Client: Which surface does this minibinder cover on its target, a cytoplasmic protein from Salmonella enterica?

The target sequence is: MKIEYQEGGAESRLVITSGFLWWRKHIRLVDEILLRVPELRAVSEGFFIVTTTVSGFAADVLQAEMIVEGLGYKVMNAEMIHNSCMEADK

The starting binder is: SEEELDRLAAEGERLMMAAFATLSKDAVRRAAREIKSRFERAGYWSRDIRESLEDIEAKLLRAISEMQQ

Modelled complex:
């Protein structure tokens, strides 16, 4: 299961990607997020690999990030990854 | 370990995707049994893994039926 935070202009996103052997955990995680932060919306796509995009206001998405981190998941930030690559210049 | 679990799941996914590519219901069922056996032998067989594997098997069997109509 891979979880990425994406900052946007008007809205931010938490993107959760799982292979089919983790579908039950994936569904429970998304359901818990929406239960605890009902302001967010989720869209799921995929067949073998499911990607759920949880989106809304930045404050609400950051609350969702704290929830998944509290459950023991690691959340990656694309900006942090990008900046690390730039600093490790060739 | 987390690395062993990730490897086991990645291999299981490849097995099932290869089985589905044959469009054979029997191949899908055999892949499901093999994945179960691998998780059991490694000590990672759980309710979540069982239910997830049941869900994908049912989905793939239905998809094959629909393609053959």
């Amino acid at each position: 299961m891979k979880i990425e935070y994406q900052e946007g202009g008007a809205e931010s996103r938490l993107v959760i990607t799982s292979g089919f052997l983790w579908w039950r955990k994936h569904i429970r995680l998304v359901d818990e997020i929406l239960l605890r932060v009902p302001e967010l919306r989720a869209v799921s796509e995929g067949f073998f690999i499911v990607t759920t995009t949880v989106s809304g206001f930045a404050a609400d998405v950051l609350q969702a990030e704290m929830i998944v981190e509290g459950l023991g998941y690691k959340v990656m930030n694309a900006e942090m990854i990008h900046n690390s690559c730039m600093e490790a210049d060739k | 370990s987390e690395e062993e679990l990730d490897r086991l799941a990645a291999e299981g996914e490849r097995l099932m995707m290869a089985a589905f590519a044959t469009l054979s219901k029997d191949a899908v069922r055999r892949a499901a049994r093999e994945i179960k056996s691998r998780f059991e032998r490694a000590g990672y067989w759980s309710r979540d893994i069982r239910e997830s594997l049941e869900d994908i098997e049912a989905k793939l069997l239905r998809a094959i039926s629909e393609m053959q109509q």

Consultant: It covers a hydrophobic patch formed by target Phe20, Leu21, Trp22, Trp23, Phe47 and Phe48, mostly in loops, beside positively charged Arg24, Lys25 and Arg28. Binder helices 1 and 3 make most of the contacts. All structures and binding effects here are computed, not measured.

Client: In which direction does p.Asp48Glu with p.Ile49Val push binding?

Consultant: Downward, in the prediction. On binder helix 3, Asp48 forms a salt bridge with target Arg28, which Glu48 only grazes. The shorter binder Val49 loses steady contact with target Leu21, and other packing there goes too.

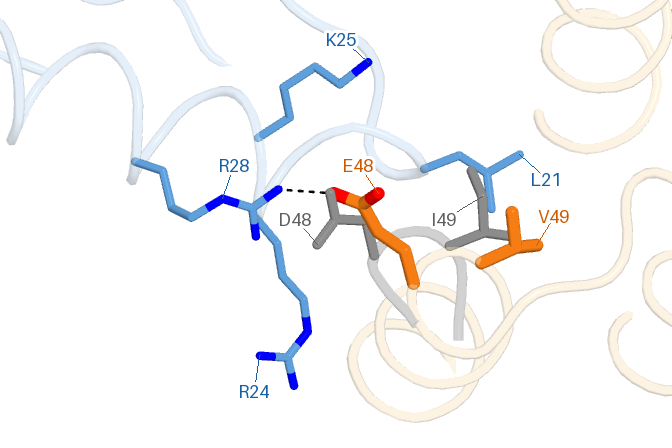
Mutations p.Asp48Glu and p.Ile49Val (old side chains gray, new orange) with target Leu21, Arg24, Lys25 and Arg28 (blue). Only one of the repeated predictions is pictured each time, with dashes for its possible hydrogen bonds; the description keeps to bonds found in a majority of the models.

Client: True or false: p.Met16Phe with p.Ser52Tyr makes a weaker binder.

Consultant: True, it is predicted to be far weaker. Binder Met16 rests against target Phe20, and binder Ser52 hydrogen-bonds to the backbone of target Leu21 and Arg24. Tyrosine may be too bulky there, but no reliable binding mode emerges to confirm that.

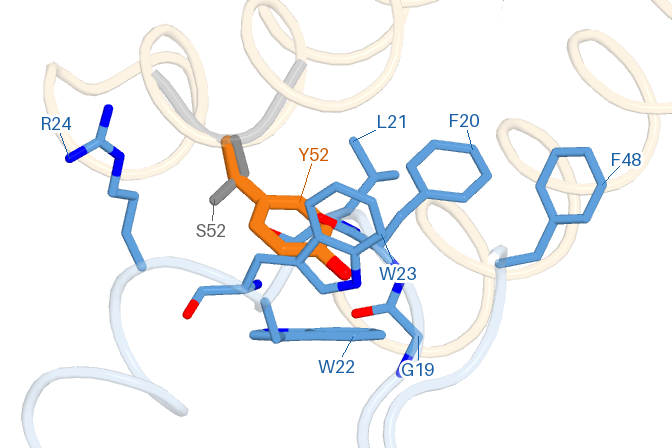
Mutation p.Ser52Tyr, overlaid on the parent's pose, with target Leu21, Trp23 and Arg24.

Client: True or false: the design with p.Phe20Met and p.Ile56Tyr would outperform the parent sequence.

Consultant: False, it is expected to underperform. Binder Phe20 meets target Phe48, while binder Ile56 nestles among target Phe20, Trp23 and Phe48. Tyrosine might crowd that cluster, though this design's placement is uncertain.

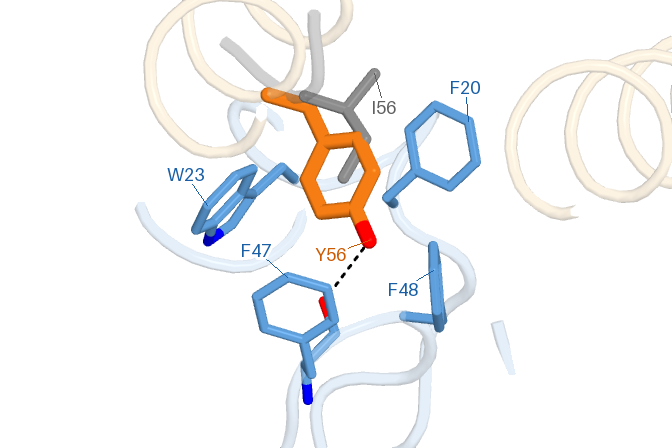
Mutation p.Ile56Tyr with target Phe20, Trp23, Phe47 and Phe48.

Client: How's binding affected by p.Glu13Asp with p.Ile56Leu?

Consultant: Very negatively, as modelled. On helix 1, binder Glu13 lies against target Gly19 and Phe20. Aspartate shortens its reach, and leucine moves the branch point at binder position 56. Without a dependable structure, neither can be singled out.

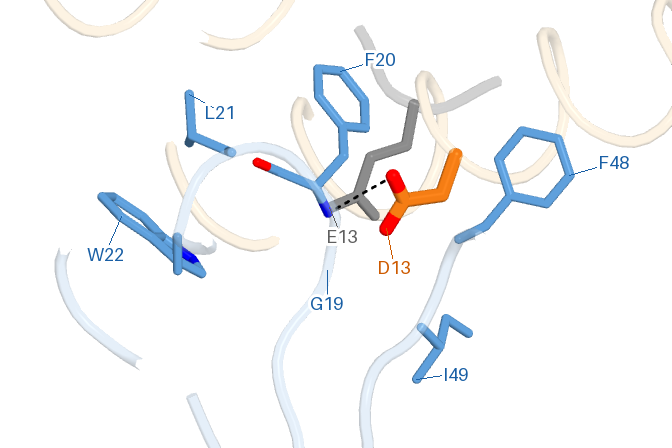
Mutation p.Glu13Asp with target Gly19, Phe20 and Leu21.

Client: Does p.Asp48Glu with p.Leu53Val strengthen or weaken the complex?

Consultant: The prediction is that it weakens it. Binder Glu48 keeps neither of aspartate's contacts, with target Lys25 and Arg28, and the smaller binder Val53 only brushes target Leu21. Either loss could contribute.

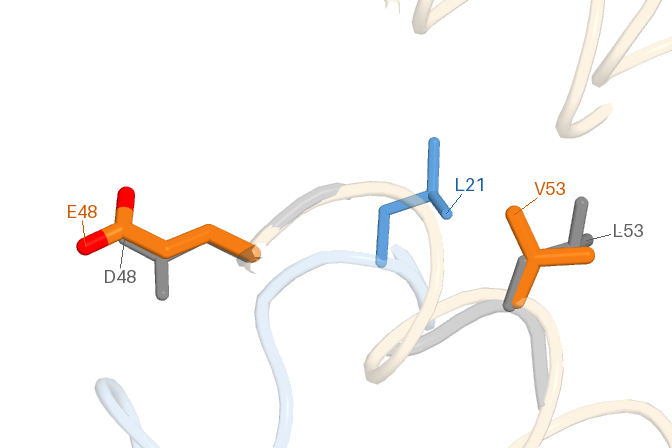
Mutations p.Asp48Glu and p.Leu53Val with target Leu21, the parent overlaid on the new pose.

Client: Suppose someone swaps in p.Asp48Lys and p.Asp55Gln. Would that be an upgrade?

Consultant: No, a large predicted downgrade. Binder Asp48 and Asp55 pair with target Arg28 and Arg24, respectively. Reversing one charge and removing the other plausibly suits this positive edge poorly, although the new contacts are uncertain.

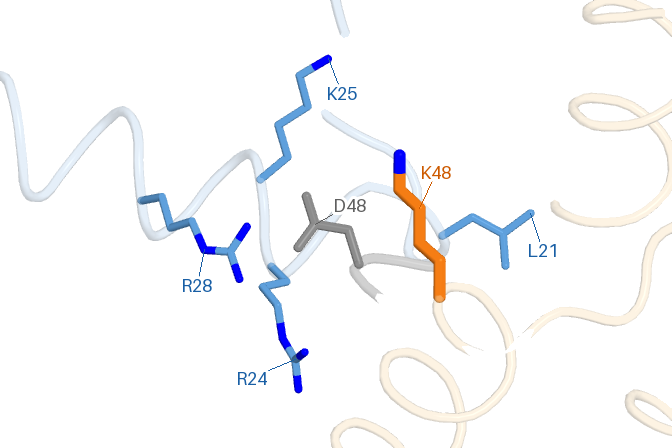
Mutation p.Asp48Lys with target Arg24, Lys25 and Arg28.

Client: In which direction does p.Ser52Ala with p.Leu53Phe push binding?

Consultant: Steeply downward, as computed. Alanine lacks the hydroxyl binder Ser52 offers the target backbone, and phenylalanine adds bulk where binder Leu53 meets target Leu21. Both are only possible causes, since the design finds no convincing fit.

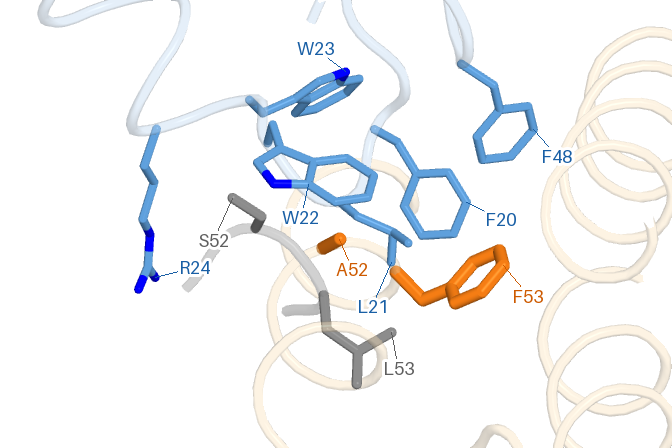
Mutations p.Ser52Ala and p.Leu53Phe with target Phe20, Leu21 and Arg24.

Client: True or false: p.Ile56Leu with p.Leu60Ala makes a weaker binder.

Consultant: False, it is predicted to be far stronger, and it becomes the parent sequence. Binder Leu56 keeps isoleucine's contacts with target Phe20, Trp23 and Phe48, while binder Ala60 retains target Phe48 but releases Phe47. The binder shifts, bringing its Leu5 and Ala9 onto target Leu21, moving its Met16 from target Phe20 to Phe48, and breaking the bridge to target Arg28.

Since p.Ile56Leu fares badly alongside p.Glu13Asp, context matters. A smaller residue at position 60 may let the helices settle differently.

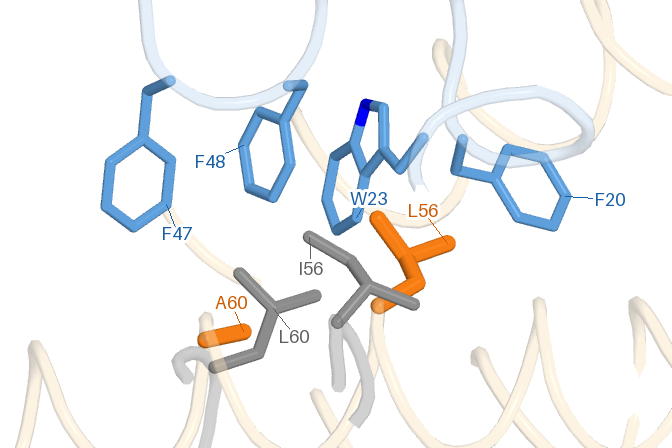
Mutations p.Ile56Leu and p.Leu60Ala with target Phe20, Trp23, Phe47 and Phe48.

Client: True or false: adding p.Met17Ile and p.Asp55Tyr would outperform this parent sequence.

Consultant: False, it is expected to underperform badly. Binder Ile17 touches target Phe48 as methionine does. Binder Tyr55 still meets target Trp23 but forfeits aspartate's salt bridge to target Arg24, the likelier cost.

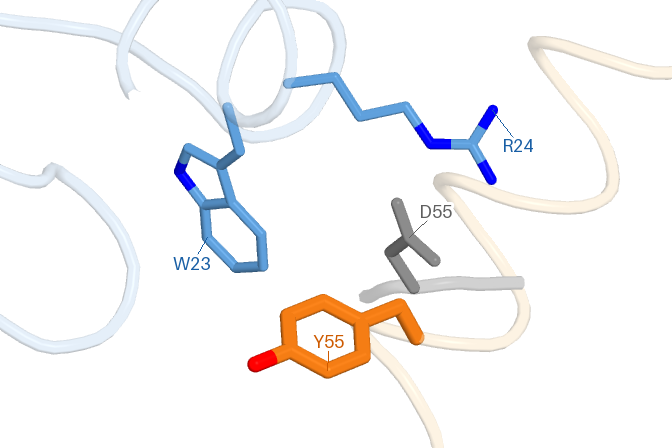
Mutation p.Asp55Tyr with target Trp23 and Arg24.

Client: How's binding affected by p.Leu5Arg with p.Glu51Asp?

Consultant: Negatively, by a wide predicted margin. The binder shifts, and its position 5 trades target Leu21 for Trp22, placing a positive charge near target Lys25, where repulsion is plausible. The shorter binder Asp51 touches target Arg24 without glutamate's salt bridge.

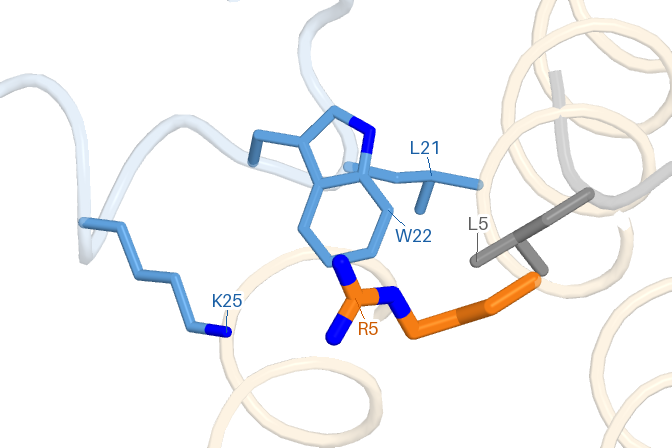
Mutation p.Leu5Arg with target Leu21, Trp22 and Lys25.

Client: Does p.Glu13Leu with p.Leu53Tyr strengthen or weaken the complex?

Consultant: It greatly weakens the modelled complex. In the parent sequence both positions contact target Phe20, and binder Glu13 hydrogen-bonds to its backbone. Leucine's side chain cannot do that, and tyrosine may crowd the loop, but the new arrangement is unresolved.

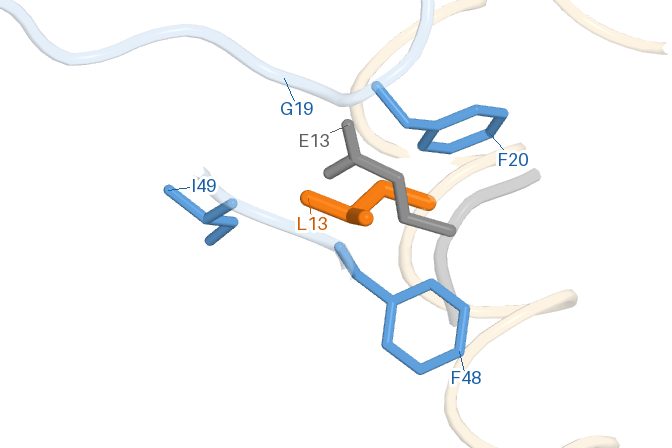
Mutation p.Glu13Leu with target Gly19, Phe20, Phe48 and Ile49.

Client: Suppose someone swaps in p.Ile49Val and p.Ala60Val. Would that be an upgrade?

Consultant: Yes, a predicted upgrade, and both join the parent sequence. Binder Val60 reaches target Phe47 as well as Phe48, perhaps filling space that alanine leaves open. Binder Val49 keeps hold of target Leu21 in this background, while binder Glu13 moves from target Phe20 to target Phe48 and Ile49.

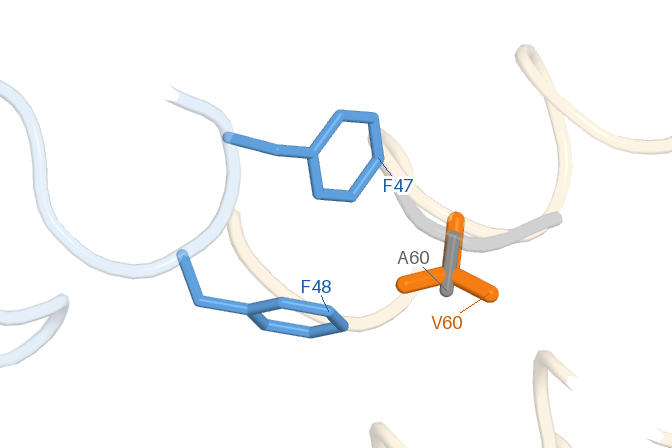
Mutation p.Ala60Val with target Phe47 and Phe48.

Client: In which direction does p.Asp55Asn with p.Lys59Glu push binding?

Consultant: Sharply downward, by prediction. Neutral binder Asn55 loses the bridge to target Arg24 and scarcely reaches target Trp23. Binder Glu59 stays against target Trp23 and Phe47 but lacks lysine's hydrogen bond to the Phe47 backbone. These polar losses probably matter.

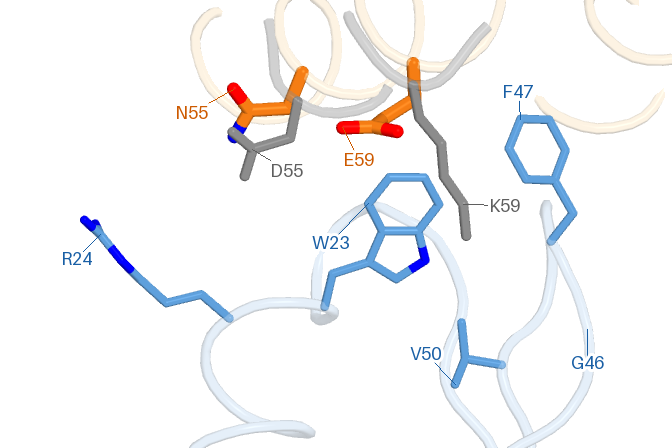
Mutations p.Lys59Glu and p.Asp55Asn with target Trp23, Arg24 and Phe47.

Client: True or false: p.Val49Ile with p.Glu51Lys makes a weaker binder.

Consultant: False; predicted binding barely shifts, and the parent sequence stays. Either residue at binder position 49 contacts target Leu21. Binder Lys51 still lies against target Arg24 without the salt bridge, so that bridge may be dispensable, unless isoleucine compensates.

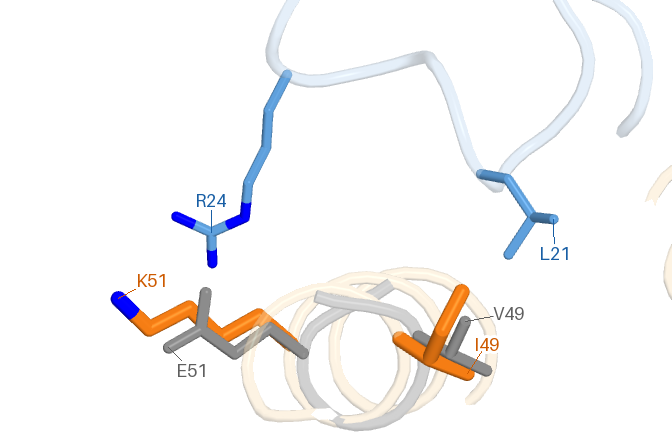
Mutations p.Glu51Lys and p.Val49Ile with target Leu21 and Arg24.

Client: True or false: the design with p.Ala10Asp and p.Ser52Asn would outperform the parent sequence.

Consultant: False, it is computed to underperform. Binder position 10 has no lasting target contact either way. Binder Asn52 preserves serine's packing with target Phe20 and Leu21 and adds hydrogen bonds to the backbone of target Leu21 and Arg24, so the contacts don't explain the decline.

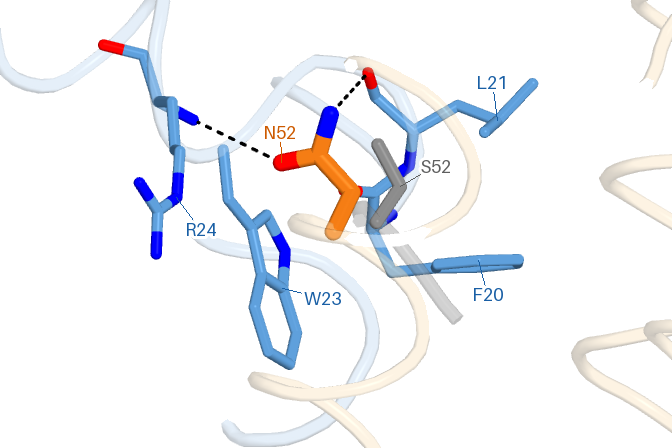
Mutation p.Ser52Asn with target Phe20, Leu21, Trp23 and Arg24.

Client: How's binding affected by p.Met16Phe with p.Asp55Trp?

Consultant: Very negatively, the prediction says. Rigid rings replace binder Met16, which meets target Phe48, and binder Asp55, which pairs with target Arg24. Added bulk or lost charge could be responsible, but no trustworthy structure tells them apart.

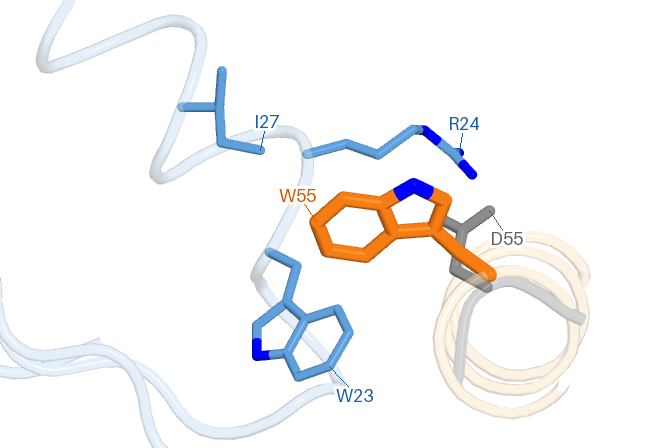
Mutation p.Asp55Trp with target Trp23, Arg24 and Ile27.

Client: Which design comes out best overall?

Consultant: The one carrying p.Ile49Val, p.Ile56Leu and p.Leu60Val relative to the start. Its predicted binding is far better, and its interface is modelled with confidence.

Its sequence is: SEEELDRLAAEGERLMMAAFATLSKDAVRRAAREIKSRFERAGYWSRDVRESLEDLEAKVLRAISEMQQ

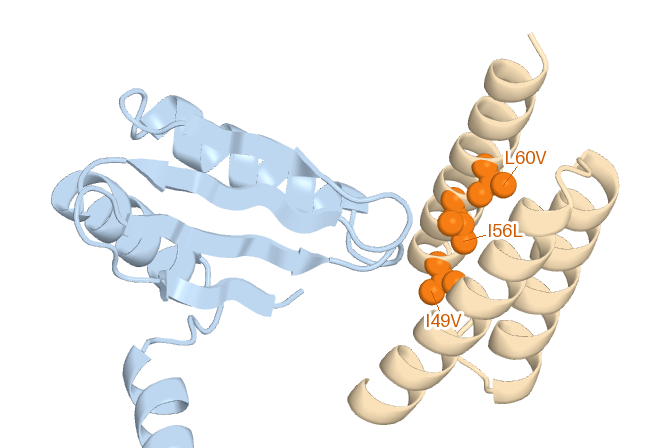
The final complex, target pale blue and binder pale orange, with side chains that differ from the start as orange spheres.

Client: So what does this target want from a binder?

Consultant: The predictions favor hydrophobic cover for both loops. Binder Leu5, Ala9, Phe39 and Val49 gather around target Leu21. Binder Met16, Met17, Phe20, Val60 and Ala63 cover the target's Phe47 and Phe48 pair, and binder Leu56 spans target Phe20, Trp23 and Phe48. Alongside Leu56, a compact side chain at position 60 looks best.

They also favor binder Asp55 for target Arg24, Lys59 for the target's Phe47 backbone, and a small serine at binder position 52. Every design replacing Asp55 fares far worse, whereas the salt bridges from binder positions 48 and 51 appear negotiable.

They disfavor new aromatic rings at binder positions 16, 52, 53, 55 and 56, and a positive charge at position 5, near target Lys25. Because the mutations come in pairs, each of these single-position preferences remains an inference.